# Comparing nanobody variants against a BrnT family toxin

The starting design is a nanobody (VHH) modelled against a BrnT family toxin from Deinococcus, which it meets mainly through its CDR2 and CDR3 loops.

Target sequence: MEFNWDFANLEHIARHKVEPEEAEEAATDPDAVSQPAHRGPGGQARFAFIGATEAGRLLVVVLEPRGEKARVVTARPASTEERRRYELQE

Starting nanobody: QLQLVESGGGLVQPGGSLRLSCEASGFTFSRYYMGWYRQAPGKQRELVAFISTRGNIFYADSVKGRFTISRDNAKNTVYLQMNSLRPEDTAIYYCATGENPLSLIIRSGLYWGKGTPVTVSS

Here is the predicted structure of the unmutated complex.
Amino acid sequence: MEFNWDFANLEHIARHKVEPEEAEEAATDPDAVSQPAHRGPGGQARFAFIGATEAGRLLVVVLEPRGEKARVVTARPASTEERRRYELQE
Amino acid sequence: QLQLVESGGGLVQPGGSLRLSCEASGFTFSRYYMGWYRQAPGKQRELVAFISTRGNIFYADSVKGRFTISRDNAKNTVYLQMNSLRPEDTAIYYCATGENPLSLIIRSGLYWGKGTPVTVSS
Repeated sequence: MEFNWDFANLEHIARHKVEPEEAEEAATDPDAVSQPAHRGPGGQARFAFIGATEAGRLLVVVLEPRGEKARVVTARPASTEERRRYELQE
Repeated sequence: QLQLVESGGGLVQPGGSLRLSCEASGFTFSRYYMGWYRQAPGKQRELVAFISTRGNIFYADSVKGRFTISRDNAKNTVYLQMNSLRPEDTAIYYCATGENPLSLIIRSGLYWGKGTPVTVSS
């Protein structure tokens, strides 16, 4: 499995009303748009993407690599500006 | 058969420049993310930059402002222009391809080239 889920990150994204399947779909969107992400508290590399779910919902997903898997640090609905960047990408 | 062939590596002095090329064959180049990775002796392979099918670009913090990734879909080629090179940039540089950004960041489901060595030394 390419994603590393536990109670903590499942609970975190639930606060944004995002299901784990939605976060996974957005993270694998071939048209995802990269945006800056801060490093984790221990200096871990993080990657942020604006991506679409299968239903067309736009999310920002922040990923932290964990070997051959990725931890979803957060996933939330895209802002109006983030949606515009996704829709207007060239 | 899928192939990625890197070229353009070599020996360069600090502050110098190199341009790496990666020619791809055996797949529909325009439908794949392309990335550059590097591996210094004794270290893990790290992502340097990637470029999406639509031209969206990521750079690692350590190379931002100094390196430029680009692609030419007509030539099935991805480039890495490396300027202001430092001894810390010494590594074998690998071209890689994947279908989405997750594959690039976890280094899973990727196809790899054989690498081109870059040495930055006085």

Numbering runs sequentially along each chain, without an antibody scheme. In CDR3, P101, L102 and I105 cover a hydrophobic patch made of target F3, F47, F49 and L63. In CDR2, R54 forms a salt bridge with target D31, while Y33 of CDR1 hydrogen-bonds to the backbone of the same target loop.

All structures and binding outcomes here come from computation, not experiment. Each round alters the best design so far and is compared with it.

## Round 1: Y33L/F58G/I105L

Binder Y33 hydrogen-bonds to the backbone of target P30 and A32, F58 rests on target F47, and I105 meets target F47, F49 and L63. How does Y33L/F58G/I105L fare?

Prediction: It scores below the start and is dropped. No reliable pose emerges. Removing two aromatic rings may cost packing, but the three effects cannot be separated.

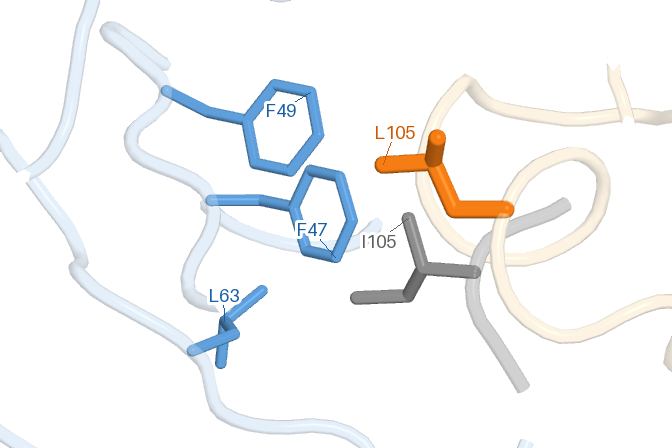
I105L, with the old side chain in gray, the new one in orange and target F47, F49 and L63 in blue. The close-ups each come from a single predicted structure, whose polar contacts are dashed; the text counts only contacts that most of the models share.

## Round 2: N100S

In CDR3, N100 lies against T28 on a target helix. What does N100S do?

Prediction: Predicted affinity falls, so asparagine stays. Serine may be too short to fill the space, though the variant's placement is too uncertain to tell.

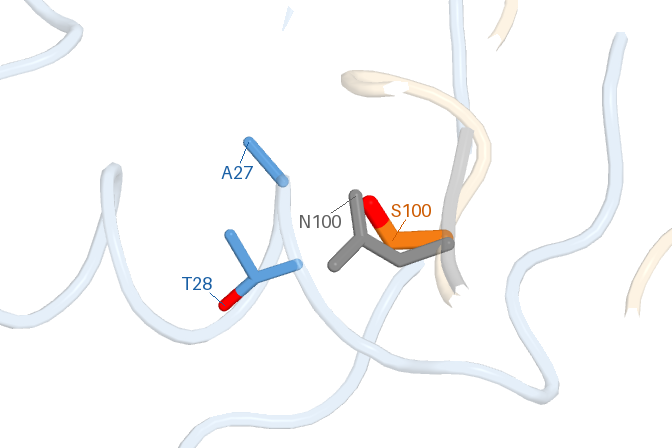
N100S beside target A27 and T28.

## Round 3: P101L

The ring of binder P101 sits against target F49. What follows from P101L, which puts a larger, more flexible hydrophobic residue there?

Prediction: The result is a predicted loss, with no dependable pose, and proline remains. Its rigid ring may help hold CDR3 in shape.

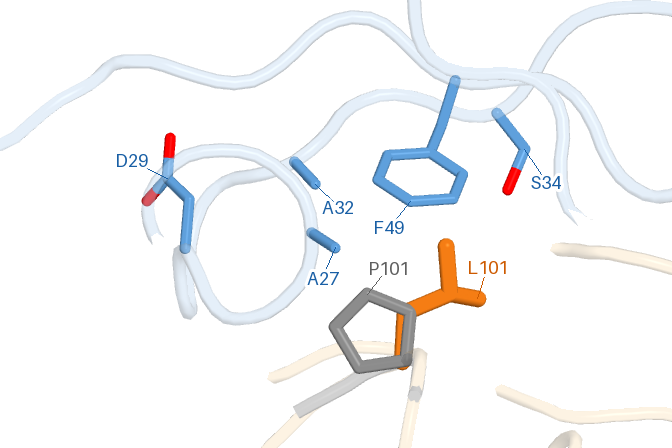
P101L with target A27, A32 and F49.

## Round 4: N56Y

In CDR2, N56 contacts target V33 and hydrogen-bonds to target Q89. How does N56Y compare?

Prediction: It comes out behind in the prediction and is set aside. Its contacts are uncertain, but a compact amide plausibly suits this site better than a bulky ring.

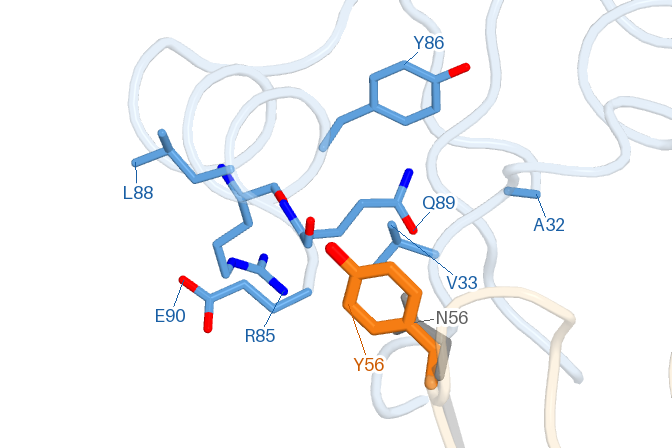
N56Y laid onto the earlier design's pose, near target V33, Y86 and Q89.

## Round 5: S103A

S103 in CDR3 has no consistent contact with the target. Does removing its hydroxyl through S103A matter?

Prediction: Predicted affinity rises, and S103A is carried forward. Alanine makes no consistent contact either, so contacts do not explain the gain. An effect on loop conformation is possible.

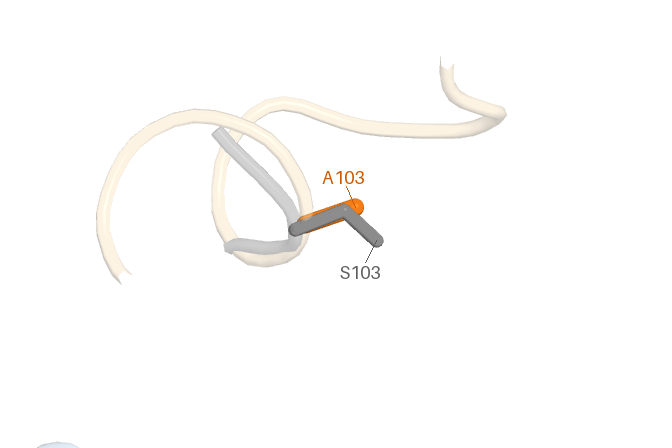
S103A, with no target residue close enough to draw.

## Round 6: L102H

Binder L102 presses against target E2, F3 and T28. What happens with L102H?

Prediction: The predicted loss is large, and leucine stays. The variant cannot be placed reliably. A polar imidazole is probably a poor substitute for leucine beside the nonpolar ring of target F3.

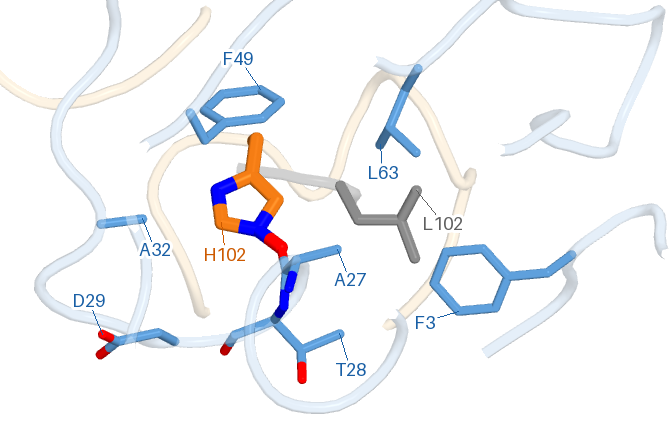
L102H among target F3, T28, F49 and L63.

## Round 7: N56P/N100T/S108P

Binder N56 now meets target V33 and hydrogen-bonds to the backbone of target S34. Binder N100 rests on target T28, and binder S108 grazes target E2. Where does N56P/N100T/S108P land?

Prediction: It scores far below the best design so far and is discarded, with no trustworthy pose. Two new prolines could distort the loops, and both amides are gone, but no single replacement can be blamed.

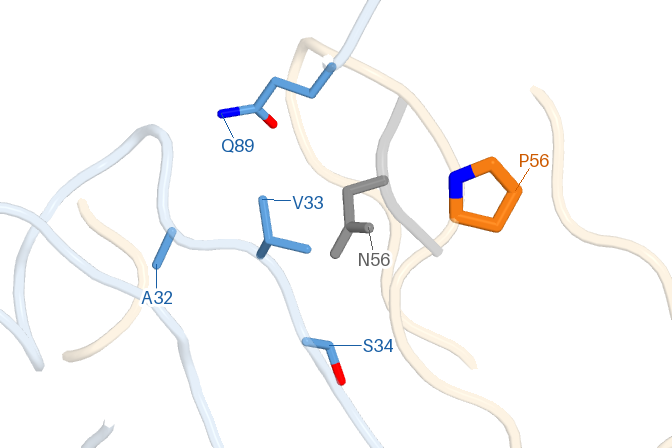
N56P laid onto the earlier design's pose, with target V33, S34 and Q89.

## Round 8: F58Y

In CDR2, F58 leans on F47 of a target strand. What comes of adding a hydroxyl through F58Y?

Prediction: This is a predicted gain, and F58Y joins S103A. Tyrosine keeps the contact with target F47 and shows no new hydrogen bond, so the contacts leave its advantage unexplained.

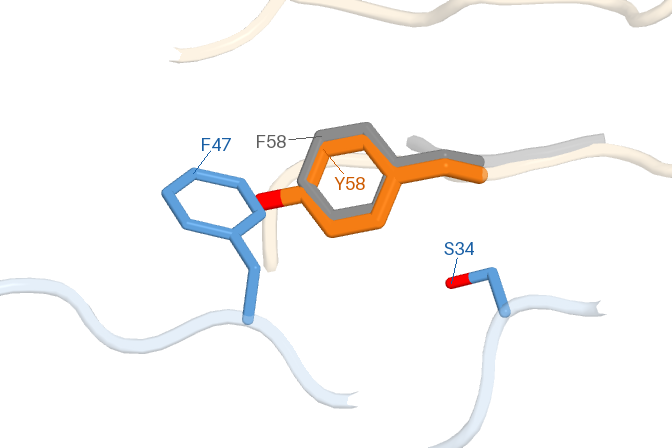
F58Y next to target S34 and F47.

## Round 9: Y33F/N56G

Binder Y33 lies on target P30 and hydrogen-bonds to its backbone, while binder N56 touches target V33. What is the effect of Y33F/N56G?

Prediction: Predicted affinity falls sharply, and neither replacement is kept. F33 still meets target P30 but lacks the hydrogen bond, and G56 holds no lasting contact. Binder R54 shifts its backbone hydrogen bond from target Q89 to Y86, and binder I105 picks up target P65. Either replacement could contribute, though round 4 suggests that position 56 is sensitive.

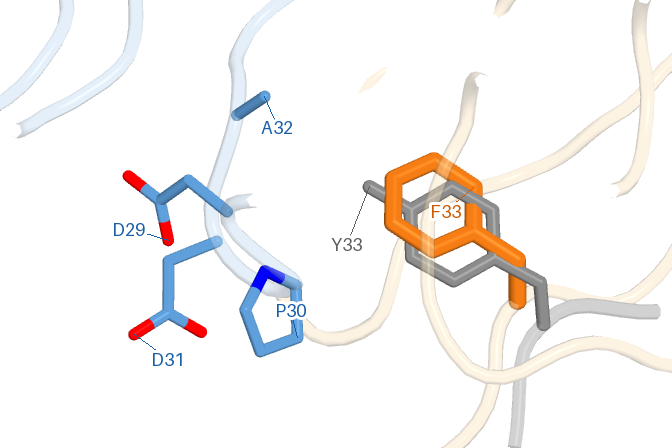
Y33F beside target D29, P30, D31 and A32.

## Round 10: S108T

At this stage, S108 in CDR3 has no regular partner on the target. What does the extra methyl group of S108T bring?

Prediction: The two designs come out about level in the prediction, so serine stays. T108 brushes target E68, and binder R54 loses its hydrogen bond to the backbone of target Q89. This peripheral position seems to tolerate a modest change.

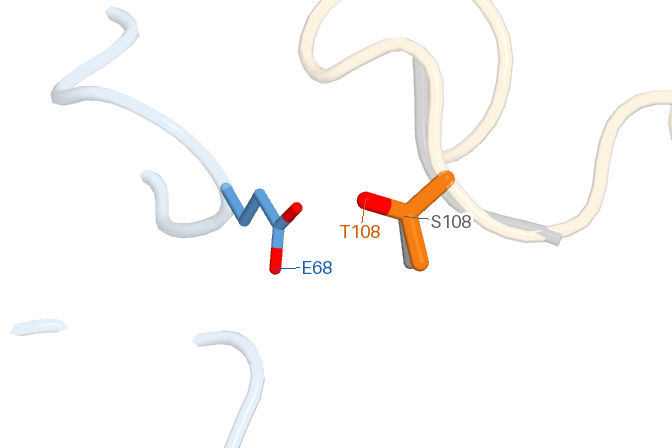
S108T near target E68.

## Round 11: Y33S/G55R/I57T

Binder Y33 still rests on target P30 and bonds to its backbone. In CDR2, G55 and I57 only skim target E90 and S34, respectively. How does Y33S/G55R/I57T perform?

Prediction: It comes out ahead in the prediction, and all three replacements are kept. Each new residue touches its predecessor's partner only lightly, but contacts shift elsewhere. Binder N100 gains a hydrogen bond to the backbone of target T28, P101 reaches target P30, and L102 trades target E2 for M1. Binder L47 and F50 lose their packing against target F47 and F49.

The nanobody may be settling differently, and arginine may suit the acidic target E90, but no replacement can be credited alone. The hydrogen bond from Y33 is evidently dispensable in this combination.

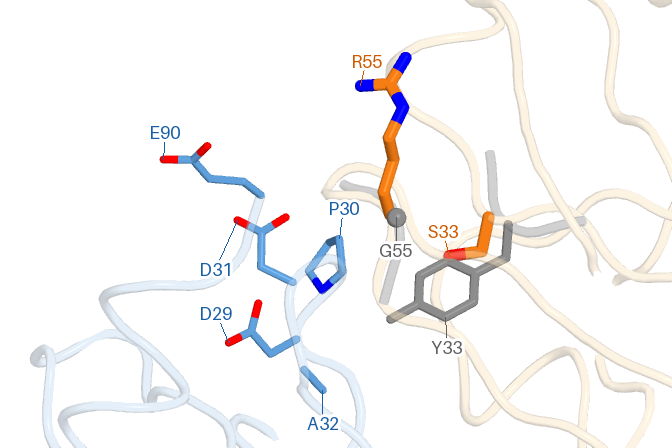
Y33S/G55R with target P30, D31 and E90.

## Round 12: Y58L

Binder Y58 lies against target F47. What results when Y58L exchanges the ring for a branched chain?

Prediction: The variant scores below the best design so far, and tyrosine remains. L58 still meets target F47, and binder R54 gains a hydrogen bond to the backbone of target Y86. An aromatic ring probably matches F47 better than leucine does.

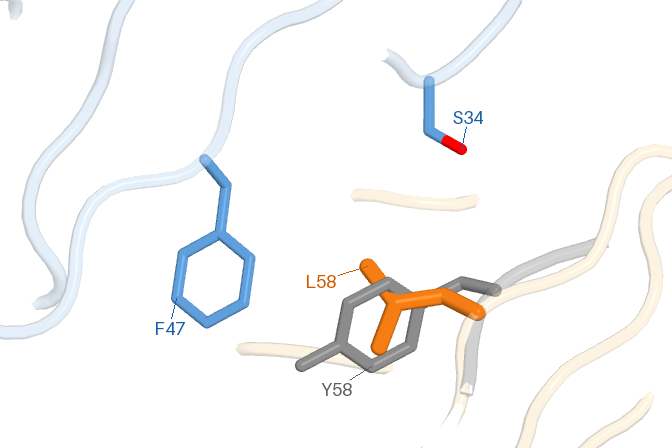
Y58L alongside target S34 and F47.

## Round 13: A103F

Binder A103 makes only glancing contact with target M1. How does A103F change the picture?

Prediction: It comes out far behind in the prediction, so alanine stays. F103 settles against target M1 and binder R54 gains a salt bridge with target D31, but binder I106 and S108 lose their packing on target K69 and M1, respectively. The ring may displace its CDR3 neighbours.

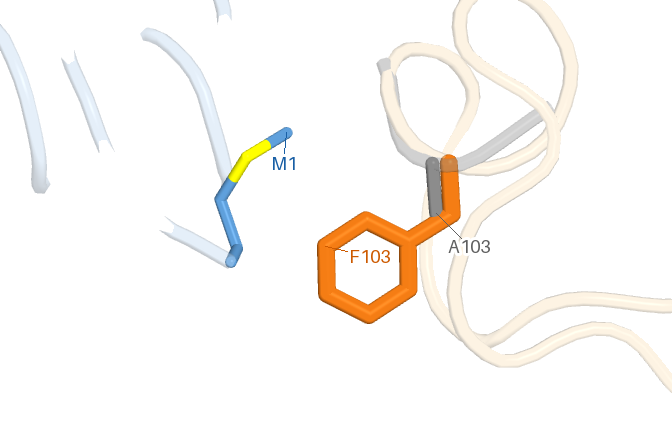
A103F beside target M1.

## Round 14: T53R/I106F

T53 in CDR2 hydrogen-bonds to target D31, and I106 in CDR3 contacts target M1, P65, K69 and A70. What does T53R/I106F do?

Prediction: Predicted affinity rises, and both replacements are carried forward. R53 forms a salt bridge with target D31 and lies along P30. F106 keeps the isoleucine's partners and adds target E64. Charge pairing and broader packing could each help, but neither is tested alone.

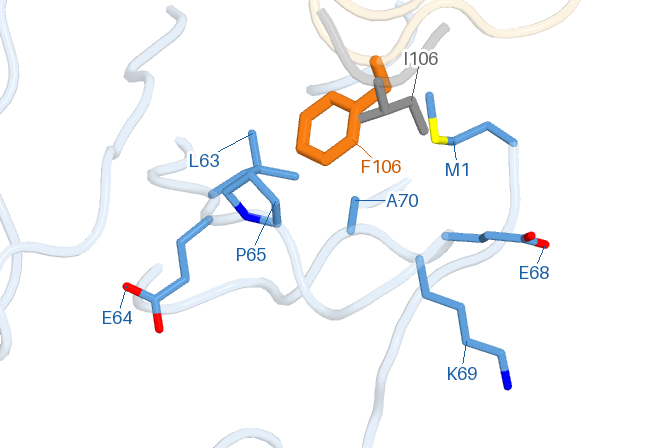
I106F among target M1, E64, P65, K69 and A70.

## Round 15: R54T/R55Y

Binder R54 lies against target D31, Q89 and E90, hydrogen-bonding to the backbone of the latter two. Binder R55 forms a salt bridge with target E90. How does R54T/R55Y compare?

Prediction: The pair brings a predicted loss, and both arginines stay. T54 keeps the same neighbours and hydrogen-bonds to target Q89, but the bonds to the backbone disappear, and Y55 only grazes target E90. Removing positive charge beside acidic residues is a likely cause.

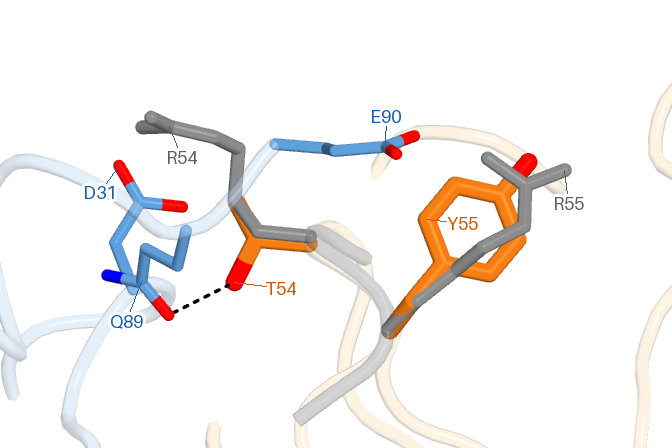
R54T/R55Y with target D31, Q89 and E90.

## Round 16: F50V/S52M

In CDR2, F50 lightly touches target S34 and F49, and S52 just reaches target P30. What follows from F50V/S52M?

Prediction: Predicted affinity falls steeply, and the pair is dropped. There is no reliable pose, and the faint original contacts do not explain the loss. These residues may support the shape of the binding loops.

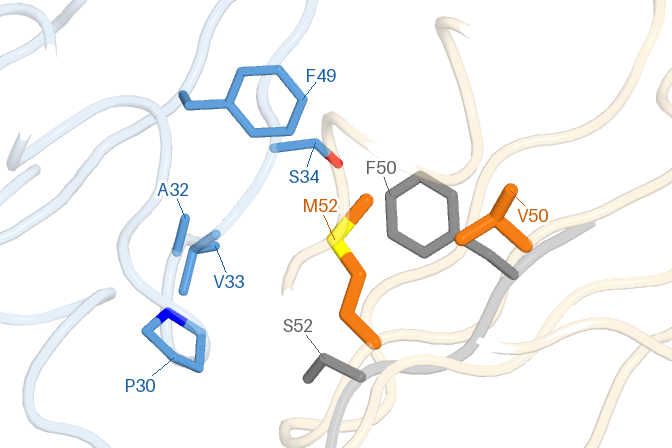
F50V/S52M near target P30, S34 and F49.

## What this target wants from a binder

The best design overall comes from round 14 and scores far above the start in the prediction. It carries Y33S/T53R/G55R/I57T/F58Y/S103A/I106F, and its interface is modelled with confidence.

Final nanobody: QLQLVESGGGLVQPGGSLRLSCEASGFTFSRYSMGWYRQAPGKQRELVAFISRRRNTYYADSVKGRFTISRDNAKNTVYLQMNSLRPEDTAIYYCATGENPLALIFRSGLYWGKGTPVTVSS

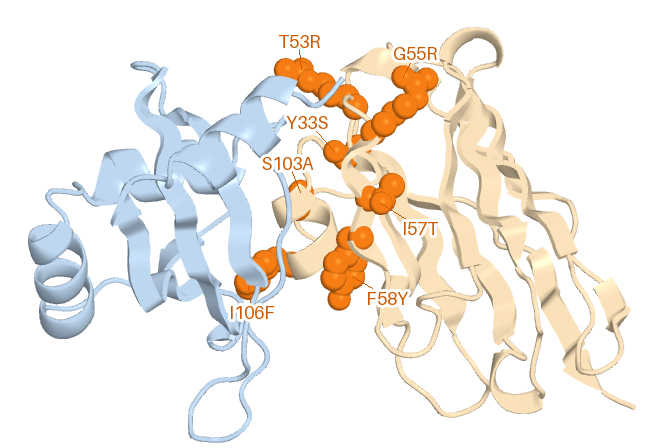
The final complex, with the target in pale blue, the binder in pale orange and side chains that differ from the start as orange spheres.

In CDR3, the predictions favor hydrophobic side chains. P101, L102 and I105 cover the patch around target F3, F47, F49 and L63, while F106 lies against target M1, P65 and their neighbours. Asparagine is preferred at binder position 100, where it bonds to the backbone of target T28, and alanine at 103.

In CDR2, they favor arginines at 53 to 55, facing target D31, Q89 and E90, although these positions are only ever changed in combinations. Binder N56 and the backbone of T57 add hydrogen bonds to target S34. Tyrosine is the best residue tried at binder position 58, though it is not among the final design's main contacts.

The predictions argue against histidine at binder position 102, a bulky ring at 56 or 103, serine at 100 and leucine at 58 or 101. With less certainty about the individual cause, they also disfavor new loop prolines, removing the arginines at 54 and 55, and changing F50 and S52 together.